Substitutions in a minibinder against a bleomycin resistance protein

A tryptophan on a strand is the most distinctive residue of this site on the target, a bleomycin resistance protein from Balneolaceae. The site also includes a helix bearing isoleucine and phenylalanine, and a loop with two aspartates. The binder is a 71-residue miniprotein with two helices. All structures and effects on binding described here are inferred by computation, not observed in experiments.

Target sequence: MISFKMAGPVLASLNILDSVQFYEDKLGFRRTFCDEGYGIVVRNGIPIHFWHCDDKIFPENTSCYIYLNKGVDELFEEYEPHGVIHPNSTLEDHPWGMREFAILDNFGNLIRFGQNL

Starting binder: MERLTREERARYRMAIPQTRAQIEAYRALLESLESSPDSGSPRVQRIIRQLRRAIRLYEQIAEESARALAQ

Computed backbone of the complex, before any changes:
């Protein structure tokens, strides 16, 4: 059995609806699945998944990286007014050849966005 | 049998190492919790149970993704 087209980051959520709503309202994603145990949101063909957990330790220890072909500056400008940029992060170039920034979601999952220089 | 597009293959190639890295982070957390002085508490035991289930979920996702990429 092949499960096609669901490859993407998997993050932890204390409340699936709240995560899905946050990603729709703040991050420009749209839900494709949402029940009490699992959620999937998509933006520009990139899915993000959420599994339901019972302790904040899970989202606080969960992270992912999303690679952009282009538009990392525009994305940073979109997200900055929503107050989601990680407090120790800014959009900058790094020695490993990436221009990137990081956000925290509503439960503390860390998401990095990066574009090749 | 359908073949993945170039973009789909790139997503699988990027997701698999990240999922595996997350598994290793959860395993390290599991070892830390199992050896902690409060490992017997009801809260820590709930976290351990859920952490084991999460590791299995992530392992299944990585395996399914690897099979899809191998097509």
């Amino acid at each position: 059995m092949i499960s096609f087209k669901m490859a993407g980051p998997v993050l932890a959520s204390l409340n699936i609806l709240d995560s899905v709503q946050f990603y729709e309202d703040k991050l420009g994603f749209r839900r494709t699945f949402c029940d009490e145990g699992y959620g999937i949101v998509v933006r520009n063909g990139i899915p993000i998944h959420f599994w339901h957990c019972d302790d904040k330790i899970f989202p606080e220890n969960t992270s992912c990286y999303i690679y952009l072909n282009k538009g990392v500056d525009e994305l940073f400008e979109e997200y900055e007014p929503h107050g989601v940029i990680h407090p120790n992060s800014t959009l900058e170039d790094h020695p490993w050849g990436m221009r990137e920034f990081a956000i925290l979601d509503n439960f503390g999952n860390l998401i990095r966005f990066g574009q090749n220089l | 049998m359908e073949r993945l597009t170039r973009e789909e293959r790139a997503r699988y190639r990027m997701a698999i190492p990240q999922t595996r890295a997350q598994i290793e982070a959860y395993r390290a957390l599991l070892e830390s919790l199992e050896s902690s002085p409060d490992s017997g508490s009801p809260r820590v035991q709930r976290i351990i149970r859920q952490l084991r289930r999460a590791i299995r979920l992530y392992e299944q996702i990585a395996e399914e993704s690897a099979r899809a990429l191998a097509q």

In the starting model, binder helix 1 meets target Ala7, Ile57 and the stretch from Asn61 to Tyr67. Helix 2 meets target Val10 and the stretch from Trp51 to Phe58. Each mutant is made from the parent, meaning the best design so far. Residues belong to the binder unless marked as the target's.

1. Q: What does p.Glu7Asp/p.Met14Ile/p.Tyr58Gln do? A: It is expected to reduce affinity greatly, and the mutant cannot be placed reliably on the target. In the parent, Glu7 has no steady partner, Met14 rests on target Tyr67, and Tyr58 both touches and hydrogen-bonds to target Val10 and Trp51. Glutamine lacks tyrosine's ring and reach, a plausible cost, though none of the substitutions is tested alone.

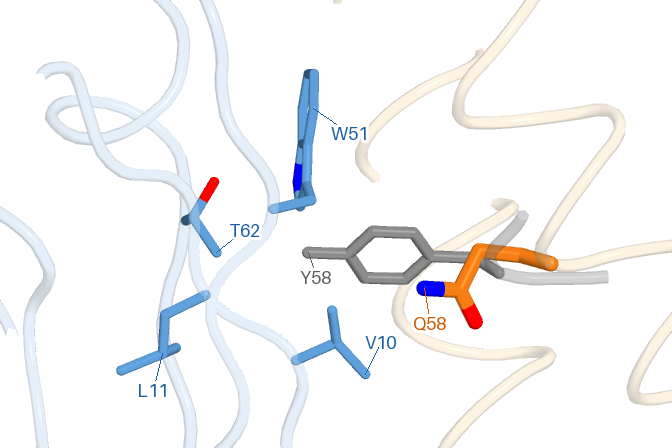
The p.Tyr58Gln substitution, with the old side chain gray, the new one orange, and target Val10, Leu11, Trp51 and Thr62 blue. The close-ups each come from a single predicted structure, whose polar contacts are dashed; the text goes by what most predictions agree on, which may be fewer bonds.

2. Q: How does p.Glu8Leu/p.Leu29Met/p.Gln71Leu fare? A: A large drop in affinity is expected. Leu8 and Leu71 find hydrophobic partners in target Met6 and Phe4, and Met29 keeps leucine's contacts with target Ile57 and Asn61. However, Tyr58 loses target Trp51 and Ala15 leaves target Ala7, so the new contacts may come at the expense of the overall fit.

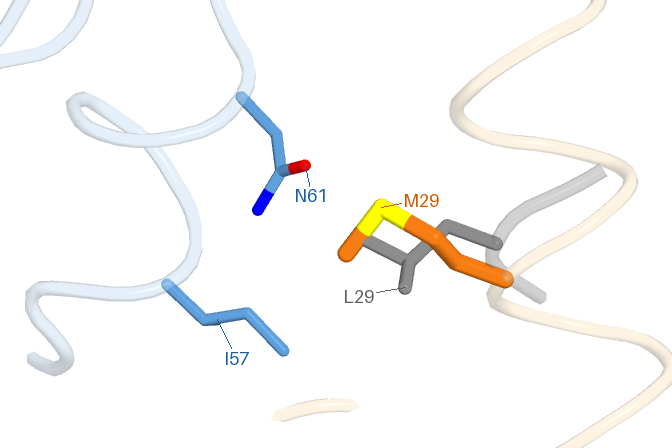
The p.Leu29Met substitution beside target Ile57 and Asn61.

3. Q: What follows from p.Leu4Val/p.Tyr12Ile/p.Leu29Met/p.Ile47Val? A: These are expected to reduce affinity sharply. Val4 stays unengaged and Met29 keeps the same partners, but positions 12 and 15 lose target Ala7, and the shorter Val47 no longer reaches target Ile57. Thinner packing at both ends of the site may be responsible.

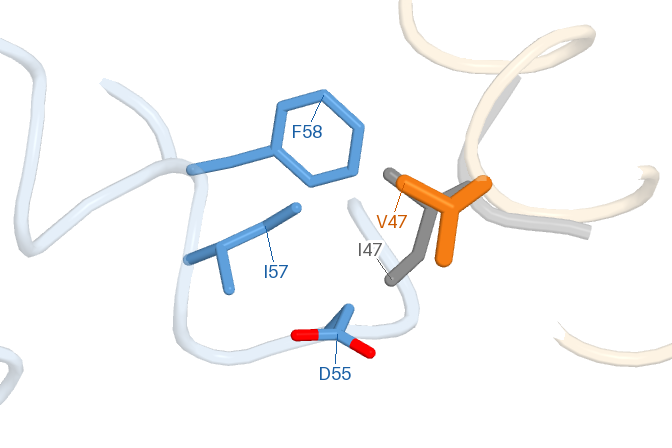
The p.Ile47Val substitution with target Asp55, Ile57 and Phe58.

4. Q: What is the effect of p.Leu51Ala, in helix 2? A: It is expected to enhance affinity, and this mutant becomes the parent. Alanine still touches target Phe58, and Tyr26 now reaches that ring too, although Ala15, Ile47 and Tyr58 each give up some packing. The smaller side chain probably leaves room for the two aromatic rings to meet.

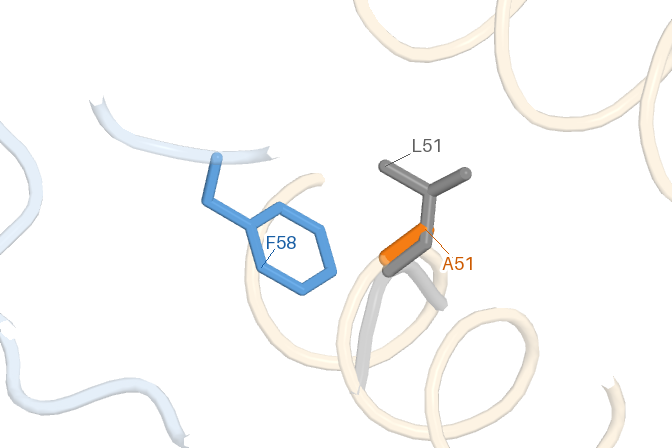
The p.Leu51Ala substitution next to target Phe58.

5. Q: What happens with p.Ala25Tyr/p.Ile47Tyr/p.Gln50Val? A: Predicted affinity falls steeply, and no dependable complex emerges. The parent's Gln50 lies against target Cys53, Asp54 and Phe58 and hydrogen-bonds to that aspartate's backbone, which a valine side chain cannot do. The tyrosines may also crowd target Asn61, near position 25, and target Asp55 and Phe58, near position 47.

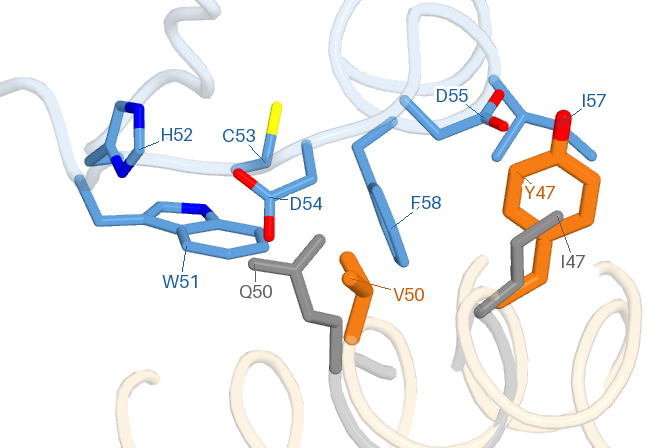
The p.Ile47Tyr/p.Gln50Val substitutions laid onto the parent's pose, near target Cys53, Asp54, Asp55 and Phe58.

6. Q: How does p.Glu8Val/p.Gln50Pro/p.Leu57Phe/p.Ile61Lys compare with the parent? A: It is expected to reduce affinity greatly, and its placement is uncertain. Proline removes the Gln50 amide and tends to disrupt helices. Phenylalanine adds bulk where Leu57 meets target Trp51, and lysine brings a charge where Ile61 meets target Val10. Any of these could contribute, whereas Glu8 only grazes target Lys5.

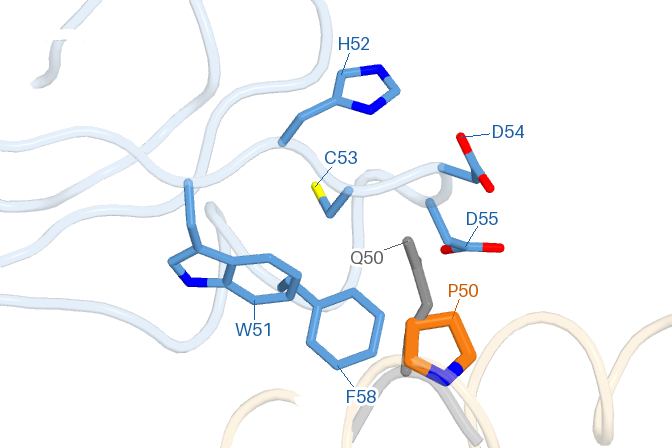
The p.Gln50Pro substitution laid onto the parent's pose, with target Trp51 to Asp55 and Phe58.

7. Q: What does p.Gln50Trp do on its own? A: It is expected to reduce affinity severely. No reliable bound arrangement is found. Tryptophan is probably too large for glutamine's place between target Cys53, Asp54 and Phe58, and poorly shaped to repeat its backbone hydrogen bond. This suggests that losing Gln50 also matters in mutants 5 and 6.

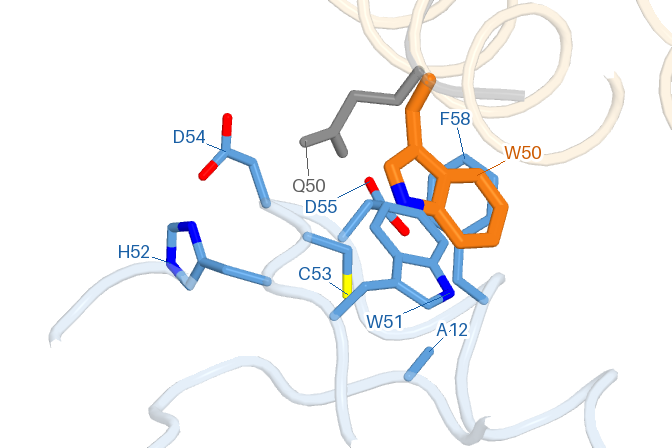
The p.Gln50Trp substitution laid onto the parent's pose, among target Trp51, Cys53, Asp54 and Phe58.

8. Q: What about p.Gln18Glu, in helix 1? A: Affinity is expected to stay about the same, and the parent is retained. Glutamate, similar in shape to glutamine, still lies against target Tyr65 but loses the hydrogen bond to its backbone. A salt bridge from Glu2 to target Lys5 also disappears. Neither interaction seems essential.

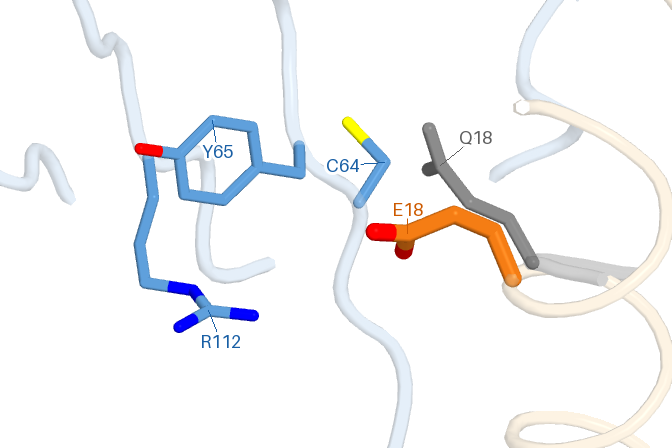
The p.Gln18Glu substitution with target Cys64, Tyr65 and Arg112.

9. Q: What comes of p.Ala15Gly/p.Tyr26Phe/p.Tyr58His? A: Much weaker binding is predicted, with no trustworthy model of the complex. Phenylalanine lacks the hydroxyl with which Tyr26 can bond to target Thr62, and histidine may fall short of Tyr58's partners, target Val10 and Trp51. Ala15 has no steady contact, but glycine could loosen helix 1.

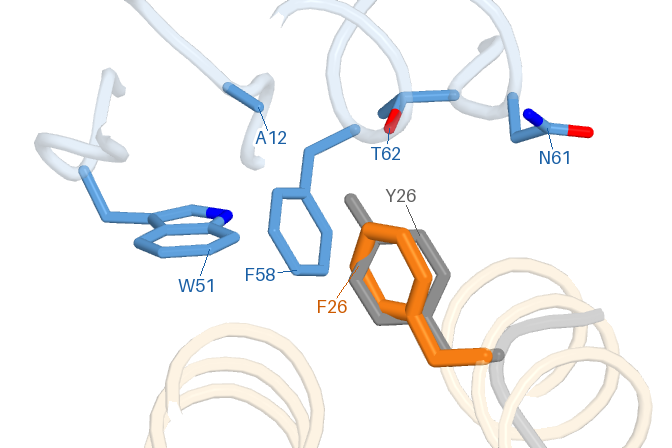
The p.Tyr26Phe substitution laid onto the parent's pose, near target Trp51, Phe58 and Thr62.

10. Q: How does p.Met14Ile/p.Arg53Tyr/p.Ser65Tyr fare? A: It is expected to leave affinity essentially unchanged and is not carried forward. Ile14 keeps methionine's contact with target Tyr67. Tyr53 rests on target Trp51, where arginine only brushed target His52. Position 65, previously unengaged, meets target Ala7 and hydrogen-bonds to the backbone of target Gly8. The contacts do not explain why these additions bring no gain.

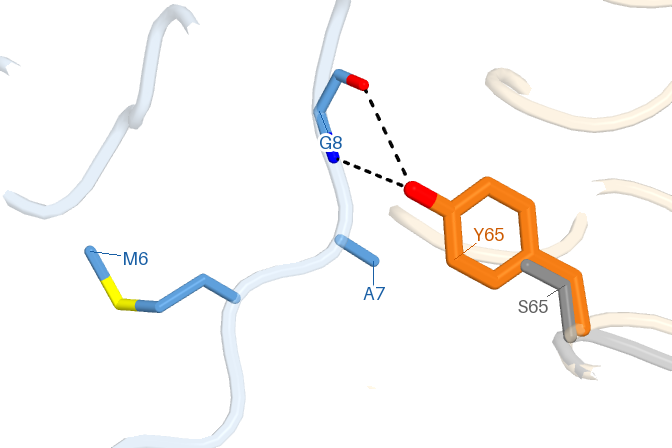
The p.Ser65Tyr substitution beside target Met6, Ala7 and Gly8.

11. Q: What is the result of p.Arg11Ala/p.Gln18Arg/p.Ile47Phe? A: The set is expected to reduce affinity sharply, leaving the binder without a clear position. Alanine cannot keep Arg11's hydrogen bond to the backbone of target Gly45. Arginine may be too long beside target Tyr65, and phenylalanine too bulky for Ile47's place against target Asp55 and Phe58.

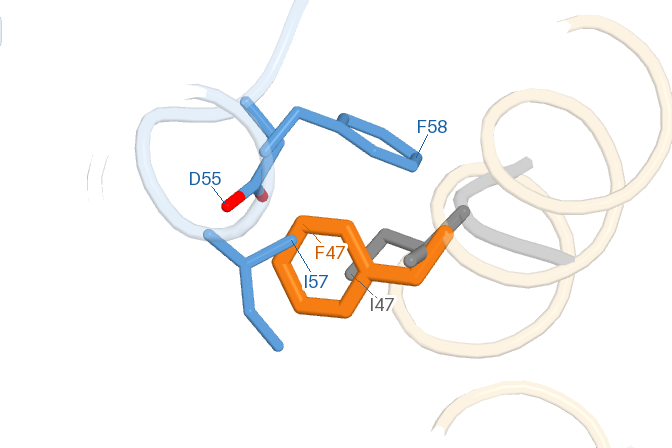
The p.Ile47Phe substitution laid onto the parent's pose, with target Asp55, Ile57 and Phe58.

12. Q: What follows from p.Ile47Leu/p.Ile61Leu/p.Ala62Ile, all in helix 2? A: Together they are expected to enhance affinity, and all three enter the parent. Leu47 keeps target Asp55 and Phe58 and adds target Asp54, which also gains a salt bridge from Arg46. Leu33 reaches target Ile57, and Glu7 hydrogen-bonds to target Asn69. Meanwhile Leu61 eases off target Val10, Ile62 has no steady partner, and Tyr58 loses its bond to target Trp51. Leucine's branching may suit the acidic loop, though its share is not isolated.

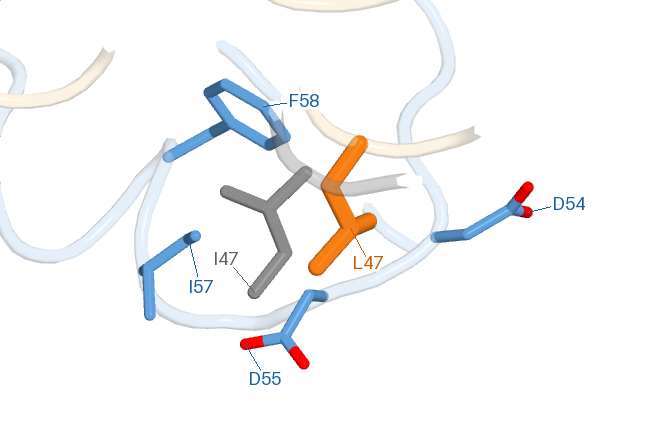
The p.Ile47Leu substitution with target Asp54, Asp55, Ile57 and Phe58.

13. Q: What does p.Glu2Lys/p.Glu7His/p.Gln18Asn do? A: A large loss of affinity is expected. Position 2 remains marginal, His7 loses the hydrogen bond to target Asn69, and the shorter Asn18 hardly reaches target Tyr65. Since mutant 8 tolerates losing the backbone bond there, any cost at position 18 more likely comes from lost packing.

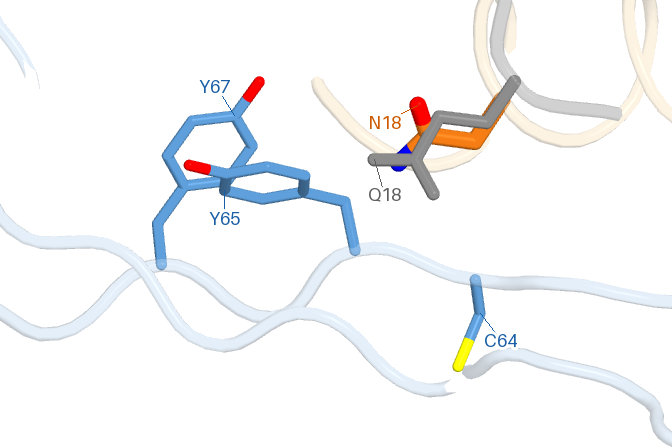
The p.Gln18Asn substitution near target Cys64, Tyr65 and Tyr67.

14. Q: How does p.Gln22Ile/p.Tyr26Asn/p.Leu29Ala, along helix 1, turn out? A: It is expected to reduce affinity greatly, and no convincing complex forms. Isoleucine cannot reproduce Gln22's hydrogen bonds to the backbone of target Asn61 and Ser63. The other substitutions remove the ring lying against target Trp51 and Phe58 and the leucine covering target Ile57 and Phe58, so polar and hydrophobic contacts probably both suffer.

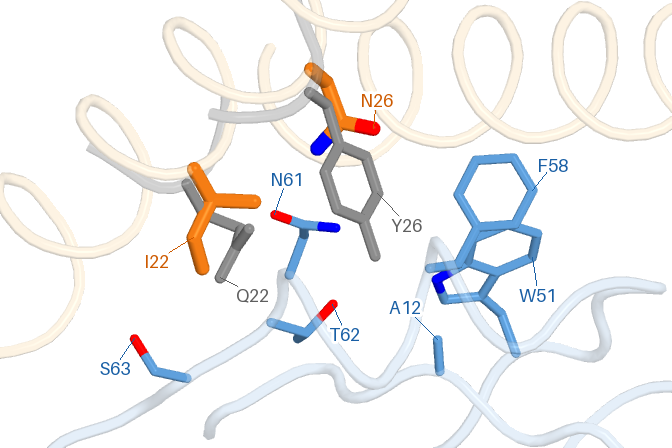
The p.Gln22Ile/p.Tyr26Asn substitutions laid onto the parent's pose, with target Trp51, Phe58 and Asn61 to Ser63.

15. Q: What does p.Gln50Trp do in the current parent? A: Again it is expected to reduce affinity severely, with no reliable placement. Here Gln50 touches target Trp51, Cys53, Asp54 and Phe58 and hydrogen-bonds to both the backbone and side chain of that aspartate. The repeat supports the inference that this spot needs a slim, polar side chain.

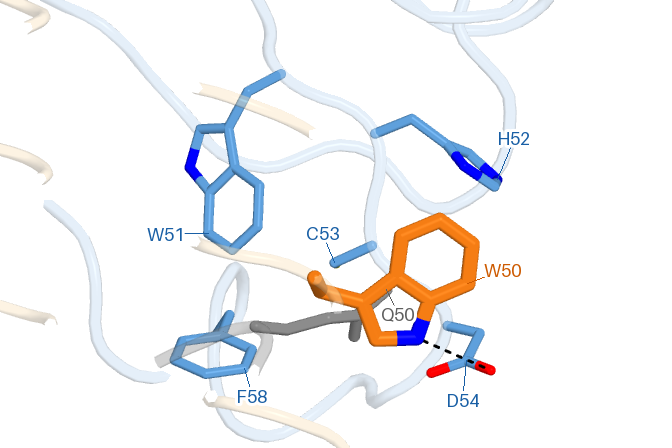
The p.Gln50Trp substitution with target Trp51 to Asp54 and Phe58.

16. Q: What happens with p.Gln18Asn/p.Leu29Ile/p.Leu33Ile? A: Computed affinity drops far below the parent's, and the binding geometry is unresolved. Both parent leucines touch target Ile57, and Leu29 also meets target Phe58. Isoleucine branches nearer the backbone and may fit this helix-to-helix contact less well, but Asn18, which hardly reaches target Tyr65 in mutant 13, could equally be responsible.

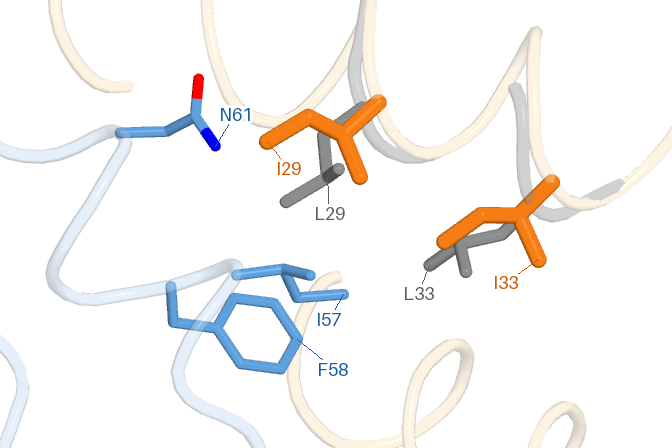
The p.Leu29Ile/p.Leu33Ile substitutions laid onto the parent's pose, beside target Ile57, Phe58 and Asn61.

17. Q: What is the effect of p.Glu7Gln/p.Arg11Gln/p.Arg43Ile/p.Leu57Tyr? A: These are expected to reduce affinity steeply, and the mutant finds no dependable position. Isoleucine cannot form Arg43's salt bridge with target Asp55. The glutamines may disturb Glu7's bond to target Asn69 and Arg11's packing against target Ile46, while tyrosine adds bulk near target Trp51. Their separate effects are unknown.

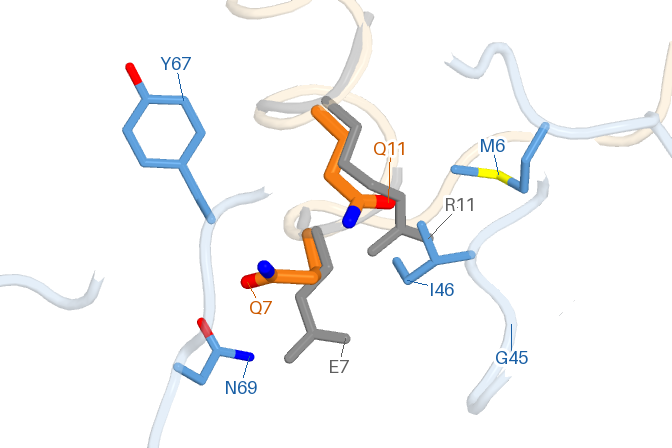
The p.Glu7Gln/p.Arg11Gln substitutions laid onto the parent's pose, near target Gly45, Ile46, Tyr67 and Asn69.

18. Q: How does p.Glu8Gln/p.Gln18Phe/p.Ala25Met compare? A: Much lower affinity is expected. Gln8 has no steady partner, Phe18 touches target Tyr65 without the backbone bond, and Met25 makes fuller contact than alanine with target Asn61. Tyr26 gains a bond to the backbone of target Phe58, but Leu29 loses target Ile57 and Phe58. The larger side chains may shift helix 1.

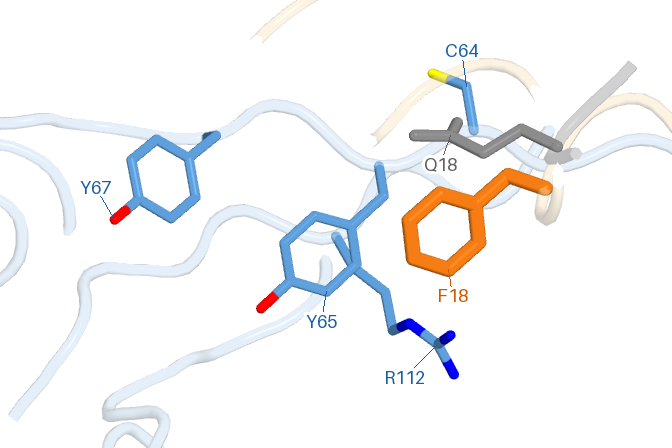
The p.Gln18Phe substitution with target Cys64, Tyr65, Tyr67 and Arg112.

19. Q: What comes of p.Glu7Asp/p.Ala25Ile/p.Ser36Ala/p.Ser65Tyr? A: The combination is expected to enhance affinity and becomes the parent. Asp7 keeps the bond to target Asn69, Ile25 settles against target Asn61, which alanine only grazed, and Ala36 stays unengaged in its loop. Binder Tyr65 covers target Ala7 and bonds to the backbone of target Gly8, while Gln18 loses its backbone bond to target Tyr65. The added packing plausibly helps, but the same tyrosine brings no net gain in mutant 10, so it cannot take sole credit.

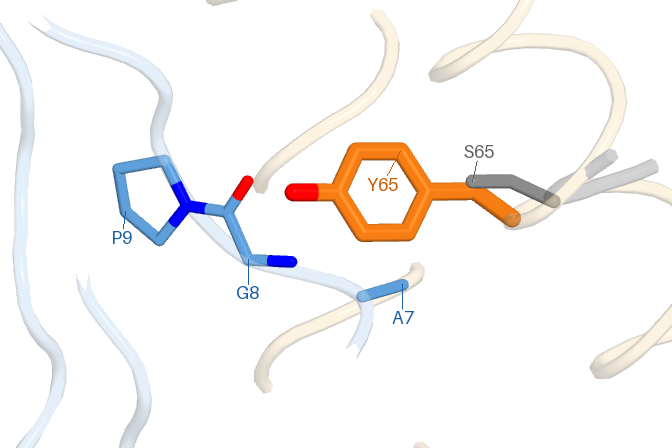
The p.Ser65Tyr substitution beside target Ala7, Gly8 and Pro9.

Mutant 19 is the best design overall, with predicted affinity far above that of the start. It carries p.Glu7Asp/p.Ala25Ile/p.Ser36Ala/p.Ile47Leu/p.Leu51Ala/p.Ile61Leu/p.Ala62Ile/p.Ser65Tyr.

Final binder: MERLTRDERARYRMAIPQTRAQIEIYRALLESLESAPDSGSPRVQRLIRQARRAIRLYEQLIEEYARALAQ

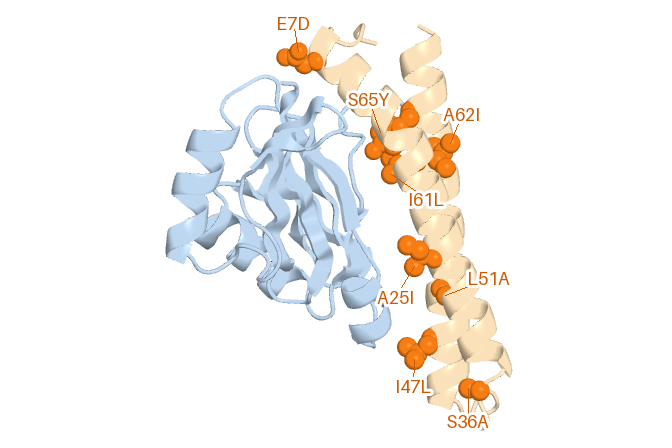
The whole final complex, with the target pale blue, the binder pale orange, and side chains that differ from the start as orange spheres.

The predictions favor a binder that fits closely around target Trp51 and Phe58. The clearest evidence, from single substitutions, supports glutamine at 50, bonding to target Asp54, and a small alanine at 51. Position 18 accepts glutamine or glutamate, suggesting that length and shape matter more there than the hydrogen bond.

Other preferences rest on combined substitutions and modelled contacts, so they are less certain. The favored design covers the hydrophobic patch with Tyr26, Ala54 and leucines at 29, 33, 47 and 57, and pairs Arg43 and Arg46 with target Asp55 and Asp54. Binder Gln22, Tyr58 and Tyr65 hydrogen-bond to the target's backbone, Ile25 covers target Asn61, and an acidic residue at 7 meets target Asn69.

The predictions argue most directly against tryptophan at 50. More tentatively, they discourage valine or proline there, aromatic rings at 47, shorter or bulkier side chains at 18, and replacing Gln22, Tyr26, Leu29, Arg43 or Tyr58.